An arginine flanked by acidic side chains on one side and a small hydrophobic patch on the other marks this site on a Xanthomonas diguanylate cyclase. The binder is a nanobody, numbered sequentially along its chain rather than by an antibody scheme. Structures and binding effects alike come from computation, not measurement.

Target sequence: MMRQLEYRASHDVLTALPNRREAERVLQQWLDEAQAGGAPLALALADIDHFKRINDAHGHEVGDAVLRAVGEVLADQEHAHCFAARHGGEEFLLAVTGLEAAHARALFEQQRQRLGTIAIAADEATVQCTASMGMAMSNEAHSRRELLALADRRLYHAKRQGRDRLIDQ

Starting nanobody: EVQLQESGGGLVQAGGSLRLSCAASGRTPNIRRMGWFRQAPGKEREFVAEIYRKVVVTYYADSVKGRFTISRDNAKNTVYLQMNSLKPEDTAVYYCAAKERGVPGWGYWGQGTQVTVSS

Backbone model:
Amino acid sequence: MMRQLEYRASHDVLTALPNRREAERVLQQWLDEAQAGGAPLALALADIDHFKRINDAHGHEVGDAVLRAVGEVLADQEHAHCFAARHGGEEFLLAVTGLEAAHARALFEQQRQRLGTIAIAADEATVQCTASMGMAMSNEAHSRRELLALADRRLYHAKRQGRDRLIDQ
Amino acid sequence: EVQLQESGGGLVQAGGSLRLSCAASGRTPNIRRMGWFRQAPGKEREFVAEIYRKVVVTYYADSVKGRFTISRDNAKNTVYLQMNSLKPEDTAVYYCAAKERGVPGWGYWGQGTQVTVSS
């Protein structure tokens, strides 16, 4: 009972991923460690491309099924110190420590490609989606707010360049 | 514990097809995805394909994309690899693997099945 209440305070009910509050707590901890000379932190913000169109065309139940599938993909870890969270309605946060930029980029790109293979049955149609990502490294920012803002700016650019891509510069 | 048993390997001519099967048994409720890896003589084991158990998500190595198809039958706890347009470079021991929820890395492996593609 108490464990279930604590879980709900830190996790998103739909996706079972950590929620935004838990994400910001973990992100701050890992950034503090990186700034103290420890392992570098890589951060990505991801959005599901055209998610409103999915809801508009197929209803919110299908949209929720897409978000649940995203949760299943992102919860699966390829590296010991990986983290994923639902940061907003269709926005997700990914983080990893202990990897240099090129390796971290490769891990985030692999997850982005997996998201592009999601297939949800909706009556006589199959709903698919892609994701756009913006990535930033801890050595590019002095605060959690600045790091998130940089990743968010790169996410914005990924969307403007045609979506379905990761921008790390 | 989870046990994985591969079958369907064999000798086939280039351009031919084979279908591999991997039956999972034991305590499977925490298995999130299953997949196939292969190892040619003198090479490192490499990823081939994967499929998630609870959602329709698949992912393929570039070298097999478009030629191989991974699928599942959840009622039988079995994953399949349909291999079409086979090439001599596909010759390898093929391993089924399973990945547990929340655990980095592939924790369960089958014994492997030999696929040989002759020219």

That arginine, target R114, forms a salt bridge with binder E50 and lies against binder Y52 and Y59. The target's E72, D76 and E78 face basic residues from CDR1 and CDR3, while CDR2 valines cover its A69, V73, I118 and A119. Each trial is made from, and compared with, the best design so far, called the parent.

Trial 1 combines Y52→D with K99→N, and the variant is predicted to bind far more loosely than the parent. Binder Y52 rests on target V73 and R114, while binder K99 pairs with target D76 and hydrogen-bonds to the Q77 backbone. The variant has no reliable placement, perhaps because it gives up a ring and becomes more negative beside an acidic surface.

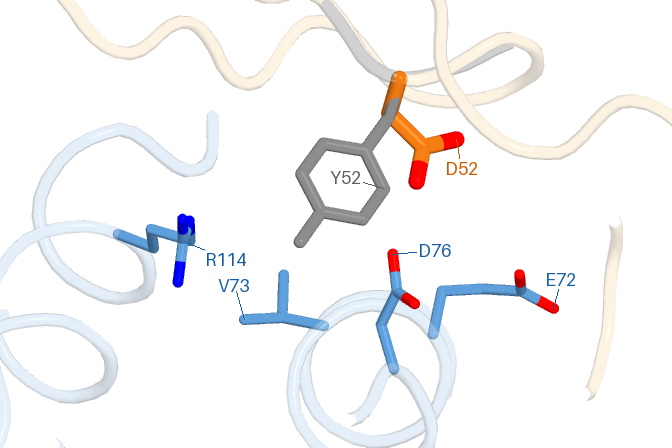
Y52→D is overlaid on the parent's pose, with the old side chain gray, the new one orange, and target E72, V73, D76 and R114 blue. Only one of the repeated predictions is pictured each time, with dashes for its possible hydrogen bonds; the text counts only contacts that most of the models share.

Trial 2 tests R33→Y with Y59→E, and the predicted verdict is a large loss. In the parent, R33 bridges to target D76 and E78, and Y59 lies along target Q110, Q113 and R114, hydrogen-bonding to Q113. The new contacts are uncertain, but tyrosine cannot supply the charge, and glutamate offers less packing surface than a ring.

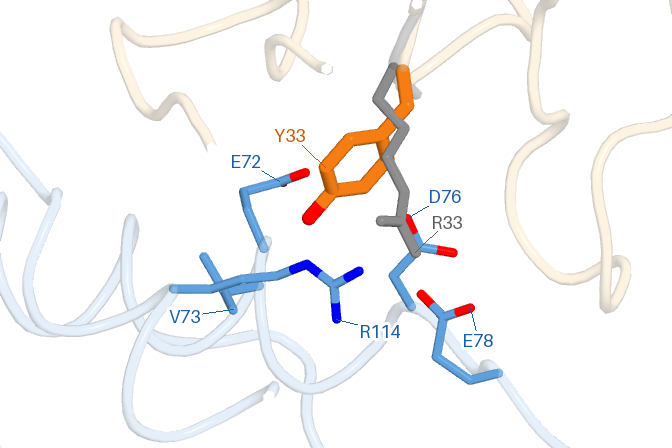
R33→Y is overlaid on the parent's pose near target D76, E78 and R114.

Trial 3 pairs R33→Y with P104→I, and its modelled binding is judged far worse. Binder P104, in CDR3, sits against target loop residues H79 and A80. No dependable pose emerges. Replacing proline may loosen CDR3, although the missing charge at binder position 33 could be enough by itself.

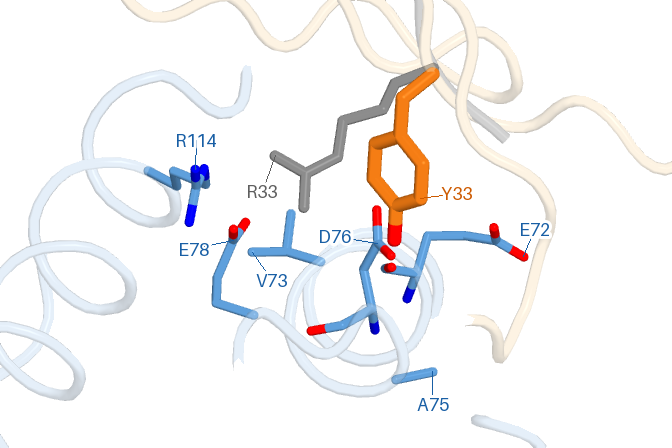
R33→Y is superimposed on the parent complex beside target A75, D76, E78 and R114.

In trial 4, the Y52→H and V56→E variant loses heavily to the parent on predicted affinity. Binder V56 touches target A119, and their backbones share a hydrogen bond. Glutamate could keep that bond in principle but seems a poor neighbor for alanine, and histidine may cover target V73 less well than tyrosine. The pose is too uncertain to confirm either idea.

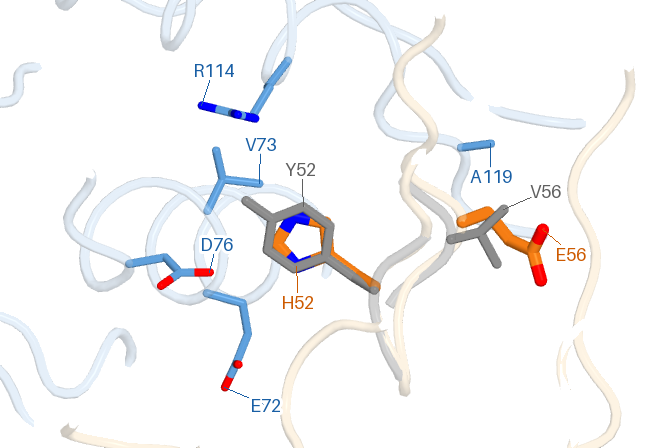
Y52→H and V56→E are overlaid on the parent's pose with target V73, D76, R114 and A119.

Trial 5 introduces R33→S and V56→D, and binding is expected to be much weaker. Serine is short and neutral where arginine reaches two target carboxylates, and aspartate puts a charge where valine meets target A119. Either could explain why the variant finds no convincing position.

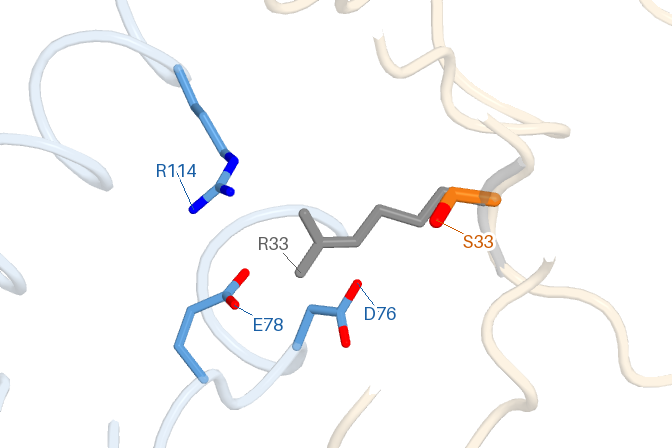
R33→S is superimposed on the parent complex near target D76, E78 and R114.

For trial 6, Y52→M with Y59→P, the computed result is a large loss. Both binder rings that lie against target R114 disappear, and the binding mode becomes unclear. Methionine is hydrophobic but lacks a flat face, while proline may also distort the binder strand that carries it.

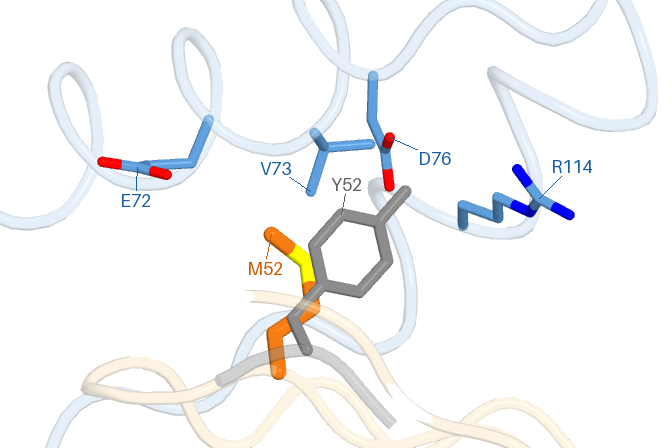
Y52→M is shown with target E72, V73, D76 and R114.

Trial 7 sets V56→I and V57→Y against the parent, and predicted binding is far worse. The two valines contact target A119 and the V73 and I118 pair, respectively. Their replacements cannot be placed with confidence. Both are larger, so crowding is plausible, particularly from tyrosine, but neither is tested alone.

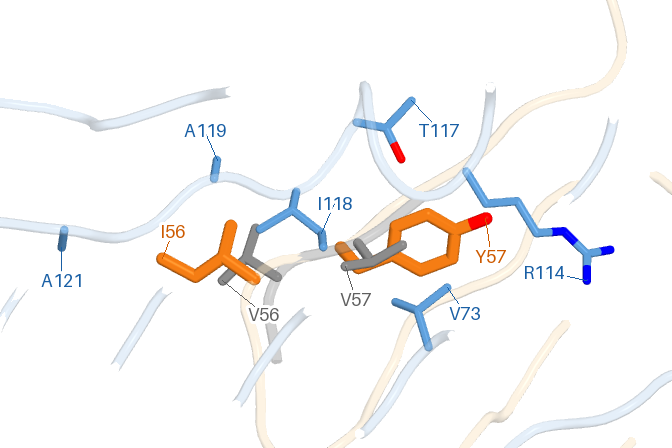
V57→Y and V56→I are shown with target V73, R114, T117, I118 and A119.

In trial 8, the R32→L and K99→N variant falls far behind the parent in predicted affinity. The original side chains form salt bridges with target E72 and D76, respectively, and neither replacement can do so. No trustworthy pose results, which suggests that positive charge facing this acidic stretch helps orient the nanobody.

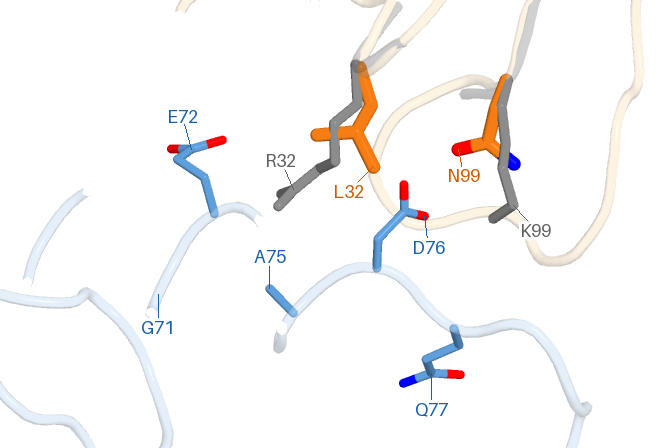
R32→L and K99→N are overlaid on the parent's pose beside target E72, A75, D76 and Q77.

Trial 9 makes R33→D and V55→I, and the modelled binder is far looser. Binder V55 leans on target A69 and E72, and isoleucine adds only one carbon. Aspartate, by contrast, reverses the charge facing target D76 and E78. Repulsion seems the likelier cause, though the new contacts are unresolved.

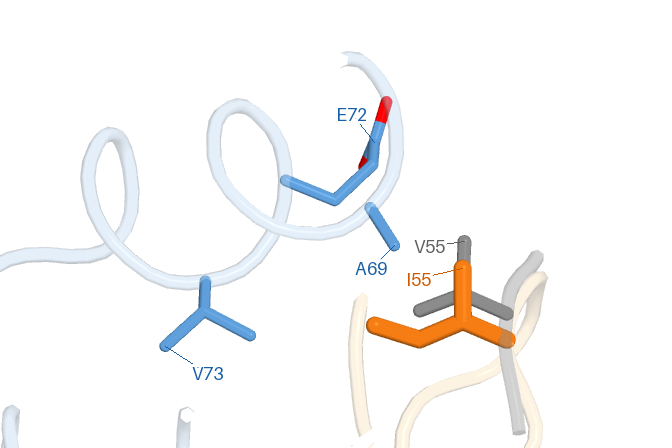
V55→I is superimposed on the parent complex with target A69, E72 and V73.

Trial 10 tests Y52→V with P104→R, and the prediction is a large loss. Valine is probably too short to span target V73 and R114 as tyrosine does. Arginine replaces a compact ring beside target H79 and A80 with a long, charged chain. Without a settled pose, the structure cannot show which matters more.

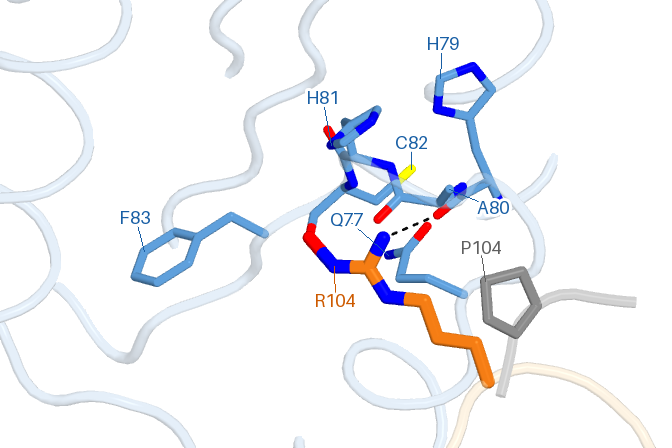
P104→R is shown with target Q77, H79, A80, H81, C82 and F83.

Trial 11 carries T58→I and G105→I, and its computed binding is judged worse, so the starting design remains the parent. Binder T58 hydrogen-bonds to target T117 through its backbone, and binder G105 has no lasting contact. These contacts do not explain the loss or the uncertain pose, though CDR3 may need glycine's flexibility.

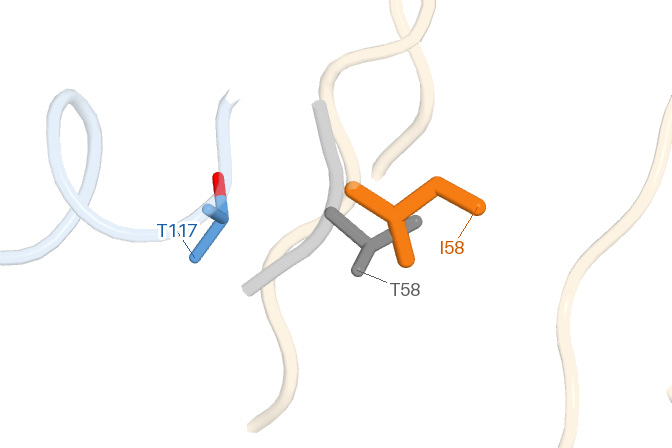
T58→I is shown beside target T117.

In trial 12, the M34→L and R101→Y variant wins against the parent on predicted affinity. Binder position 34 makes no steady contact before or after. R101 has none either, but Y101 lies against target E72 and hydrogen-bonds to it. Nearby, binder R32 gains contact with target A75 and a salt bridge to D76, and binder Y52 gains a hydrogen bond to the same aspartate. The benefit may come from the new tyrosine, from leucine subtly repositioning CDR1, or from both. Both changes are carried forward.

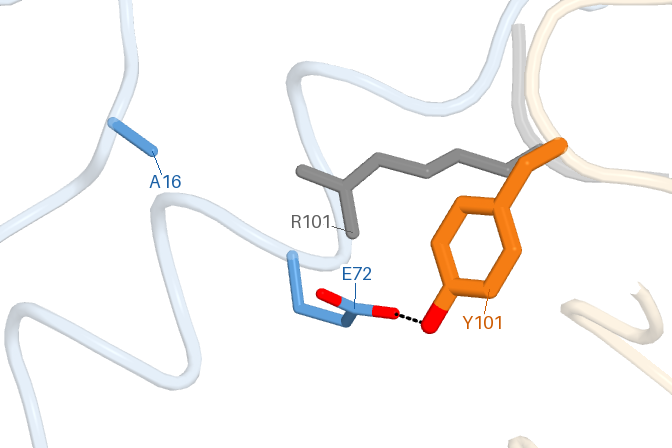
R101→Y is shown with target A16 and E72.

Trial 13 applies Y52→K and V57→L, and binding is predicted to be far looser than in the new parent. Binder Y52 now touches target E72, V73, D76 and R114, while binder V57 meets target V73, R114 and I118. Lysine might complement the acids, but it lacks the ring and would sit near the target's arginine, and leucine alters the hydrophobic fit. The variant has no clear binding mode.

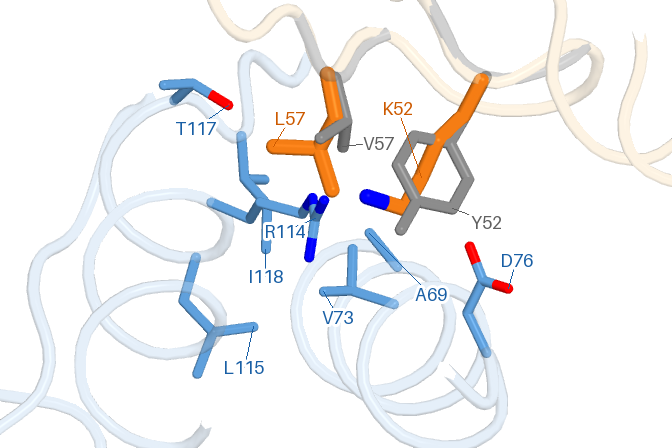
Y52→K and V57→L are overlaid on the parent's pose among target V73, D76, R114 and I118.

For trial 14, R33→S with Y52→R, the computed verdict is a large loss. Net charge is preserved, but the binder gives up the arginine that pairs with target D76 and E78 and gains one where its tyrosine packs. The pose is unreliable, suggesting that overall charge is no substitute for suitably placed side chains.

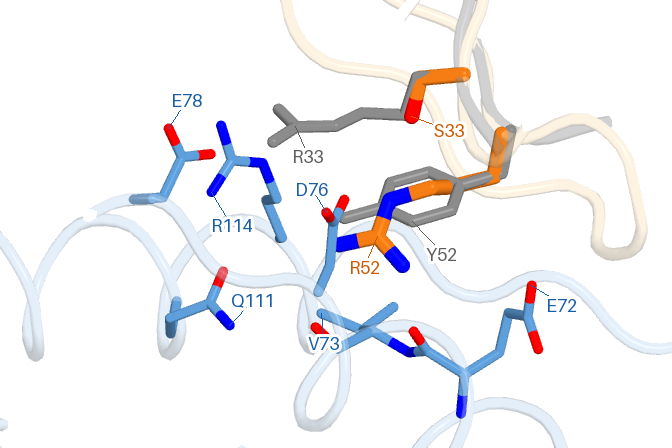
Y52→R and R33→S are superimposed on the parent complex near target E72, D76, E78 and R114.

Trial 15 compares R33→Q and Y52→A with the parent, and modelled binding is far worse. Both original residues engage target D76. Glutamine can donate hydrogen bonds but has no charge, and alanine has neither ring nor hydroxyl. The variant cannot be positioned reliably, plausibly because the center of the interface is left unsupported.

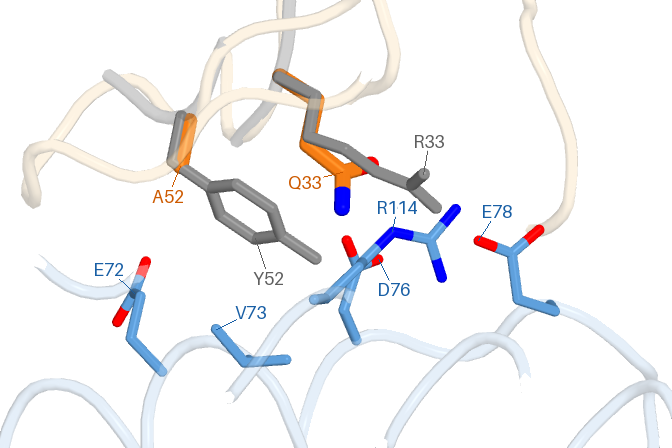
R33→Q and Y52→A are overlaid on the parent's pose with target V73, D76, E78 and R114.

In trial 16, the R33→K and K54→S variant beats the parent on predicted affinity. Binder K33 keeps the packing and salt bridge with target D76 and stays near the like-charged R114, although the bridge to target E78 is absent in this model. Binder S54 hydrogen-bonds to target E72, which lysine only rests against. Unlike the earlier replacements at position 33, lysine preserves the positive charge, which probably explains why it is tolerated. The gain cannot be assigned to either change alone, and both pass into the parent.

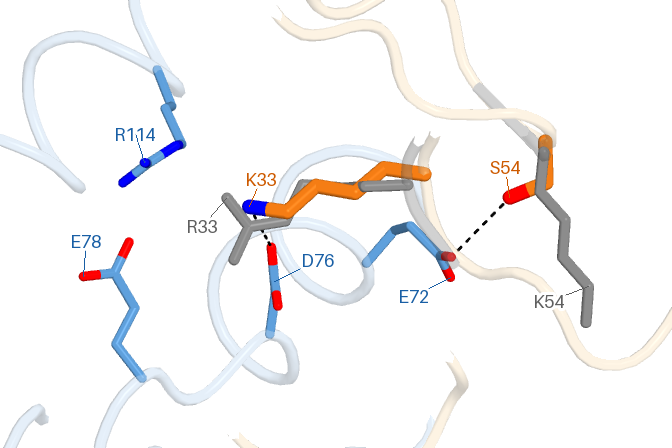
R33→K and K54→S are shown with target E72, D76, E78 and R114.

Trial 17 introduces V56→D and V57→L, and the variant is expected to bind far more weakly. Binder D56 only grazes target A119, losing valine's backbone hydrogen bond, and binder L57 keeps target I118 but leaves V73 and R114. Binder Y52 also slips off target V73, while binder R32 loses its bonds to target D76 and the E72 backbone. New hydrogen bonds from binder Y52 and Y59 to target R114 apparently do not compensate. The pattern suggests that disturbing these valines shifts the wider interface, and the parent is retained.

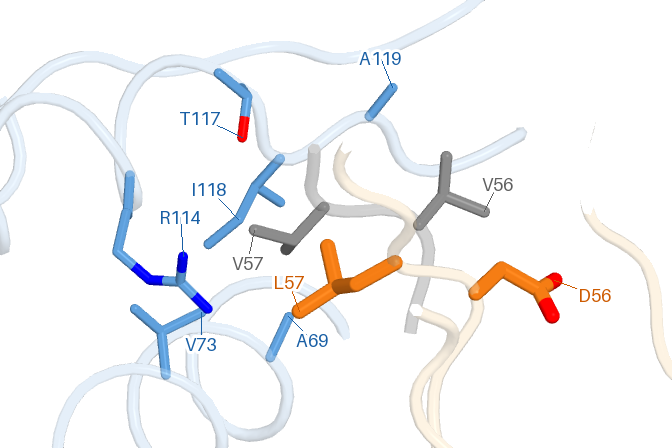
V57→L and V56→D are shown with target V73, R114, I118 and A119.

Trial 18 tests T28→I with Y101→R, and the predicted verdict is a gain. Binder position 28 has no persistent target contact in either form. The restored R101 replaces tyrosine's packing and hydrogen bond with a salt bridge to target E72, which it does not make in the starting design, while binder R32 loses its bridge to target D76. The intervening changes may have brought the arginine within reach. Because each exchange at position 101 comes with a second change, neither residue is shown to be superior alone. Both changes are kept.

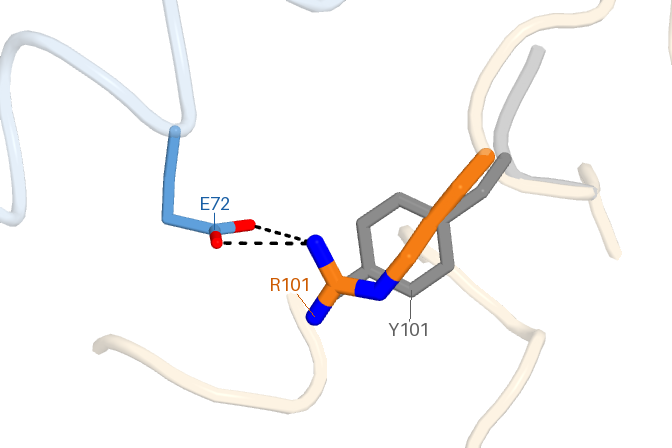
Y101→R is shown beside target E72.

The trial 18 variant is the best design overall, with a confidently modelled interface and predicted binding far better than that of the start. Its net changes are T28→I, R33→K, M34→L and K54→S.

Final nanobody: EVQLQESGGGLVQAGGSLRLSCAASGRIPNIRKLGWFRQAPGKEREFVAEIYRSVVVTYYADSVKGRFTISRDNAKNTVYLQMNSLKPEDTAVYYCAAKERGVPGWGYWGQGTQVTVSS

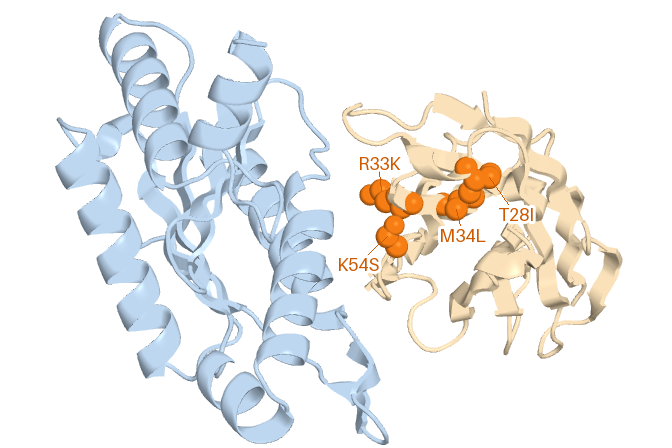
The final complex is shown with the target pale blue, the binder pale orange, and the side chains that differ from the start as orange spheres.

Against this target, the predictions favor a binder that meets the acidic stretch with positive side chains. In the final model, binder R32 and R101 pair with target E72, binder K99 with target D76, and binder K33 with both D76 and E78. Position 33 accepts arginine or lysine, and position 101 can engage target E72 with arginine or tyrosine. Around target R114, the favored arrangement is tyrosine at binder positions 52 and 59, supplying both packing and hydrogen bonds, alongside the E50 salt bridge, which is never varied. The hydrophobic patch suits compact valines at binder positions 55 to 57, with the backbone of V56 and T58 bonded to target A119 and T117. Binder I28, L34 and S54 accompany gains, but none has a steady contact in the final model, and their individual roles are unresolved.

Since every trial makes two changes, the features to avoid are inferred from recurring patterns. The predictions disfavor neutral or acidic residues at binder position 33, loss of the charge at 99, replacement of the tyrosines at 52 and 59 or the proline at 104, acids at 56, and side chains larger than valine at 57.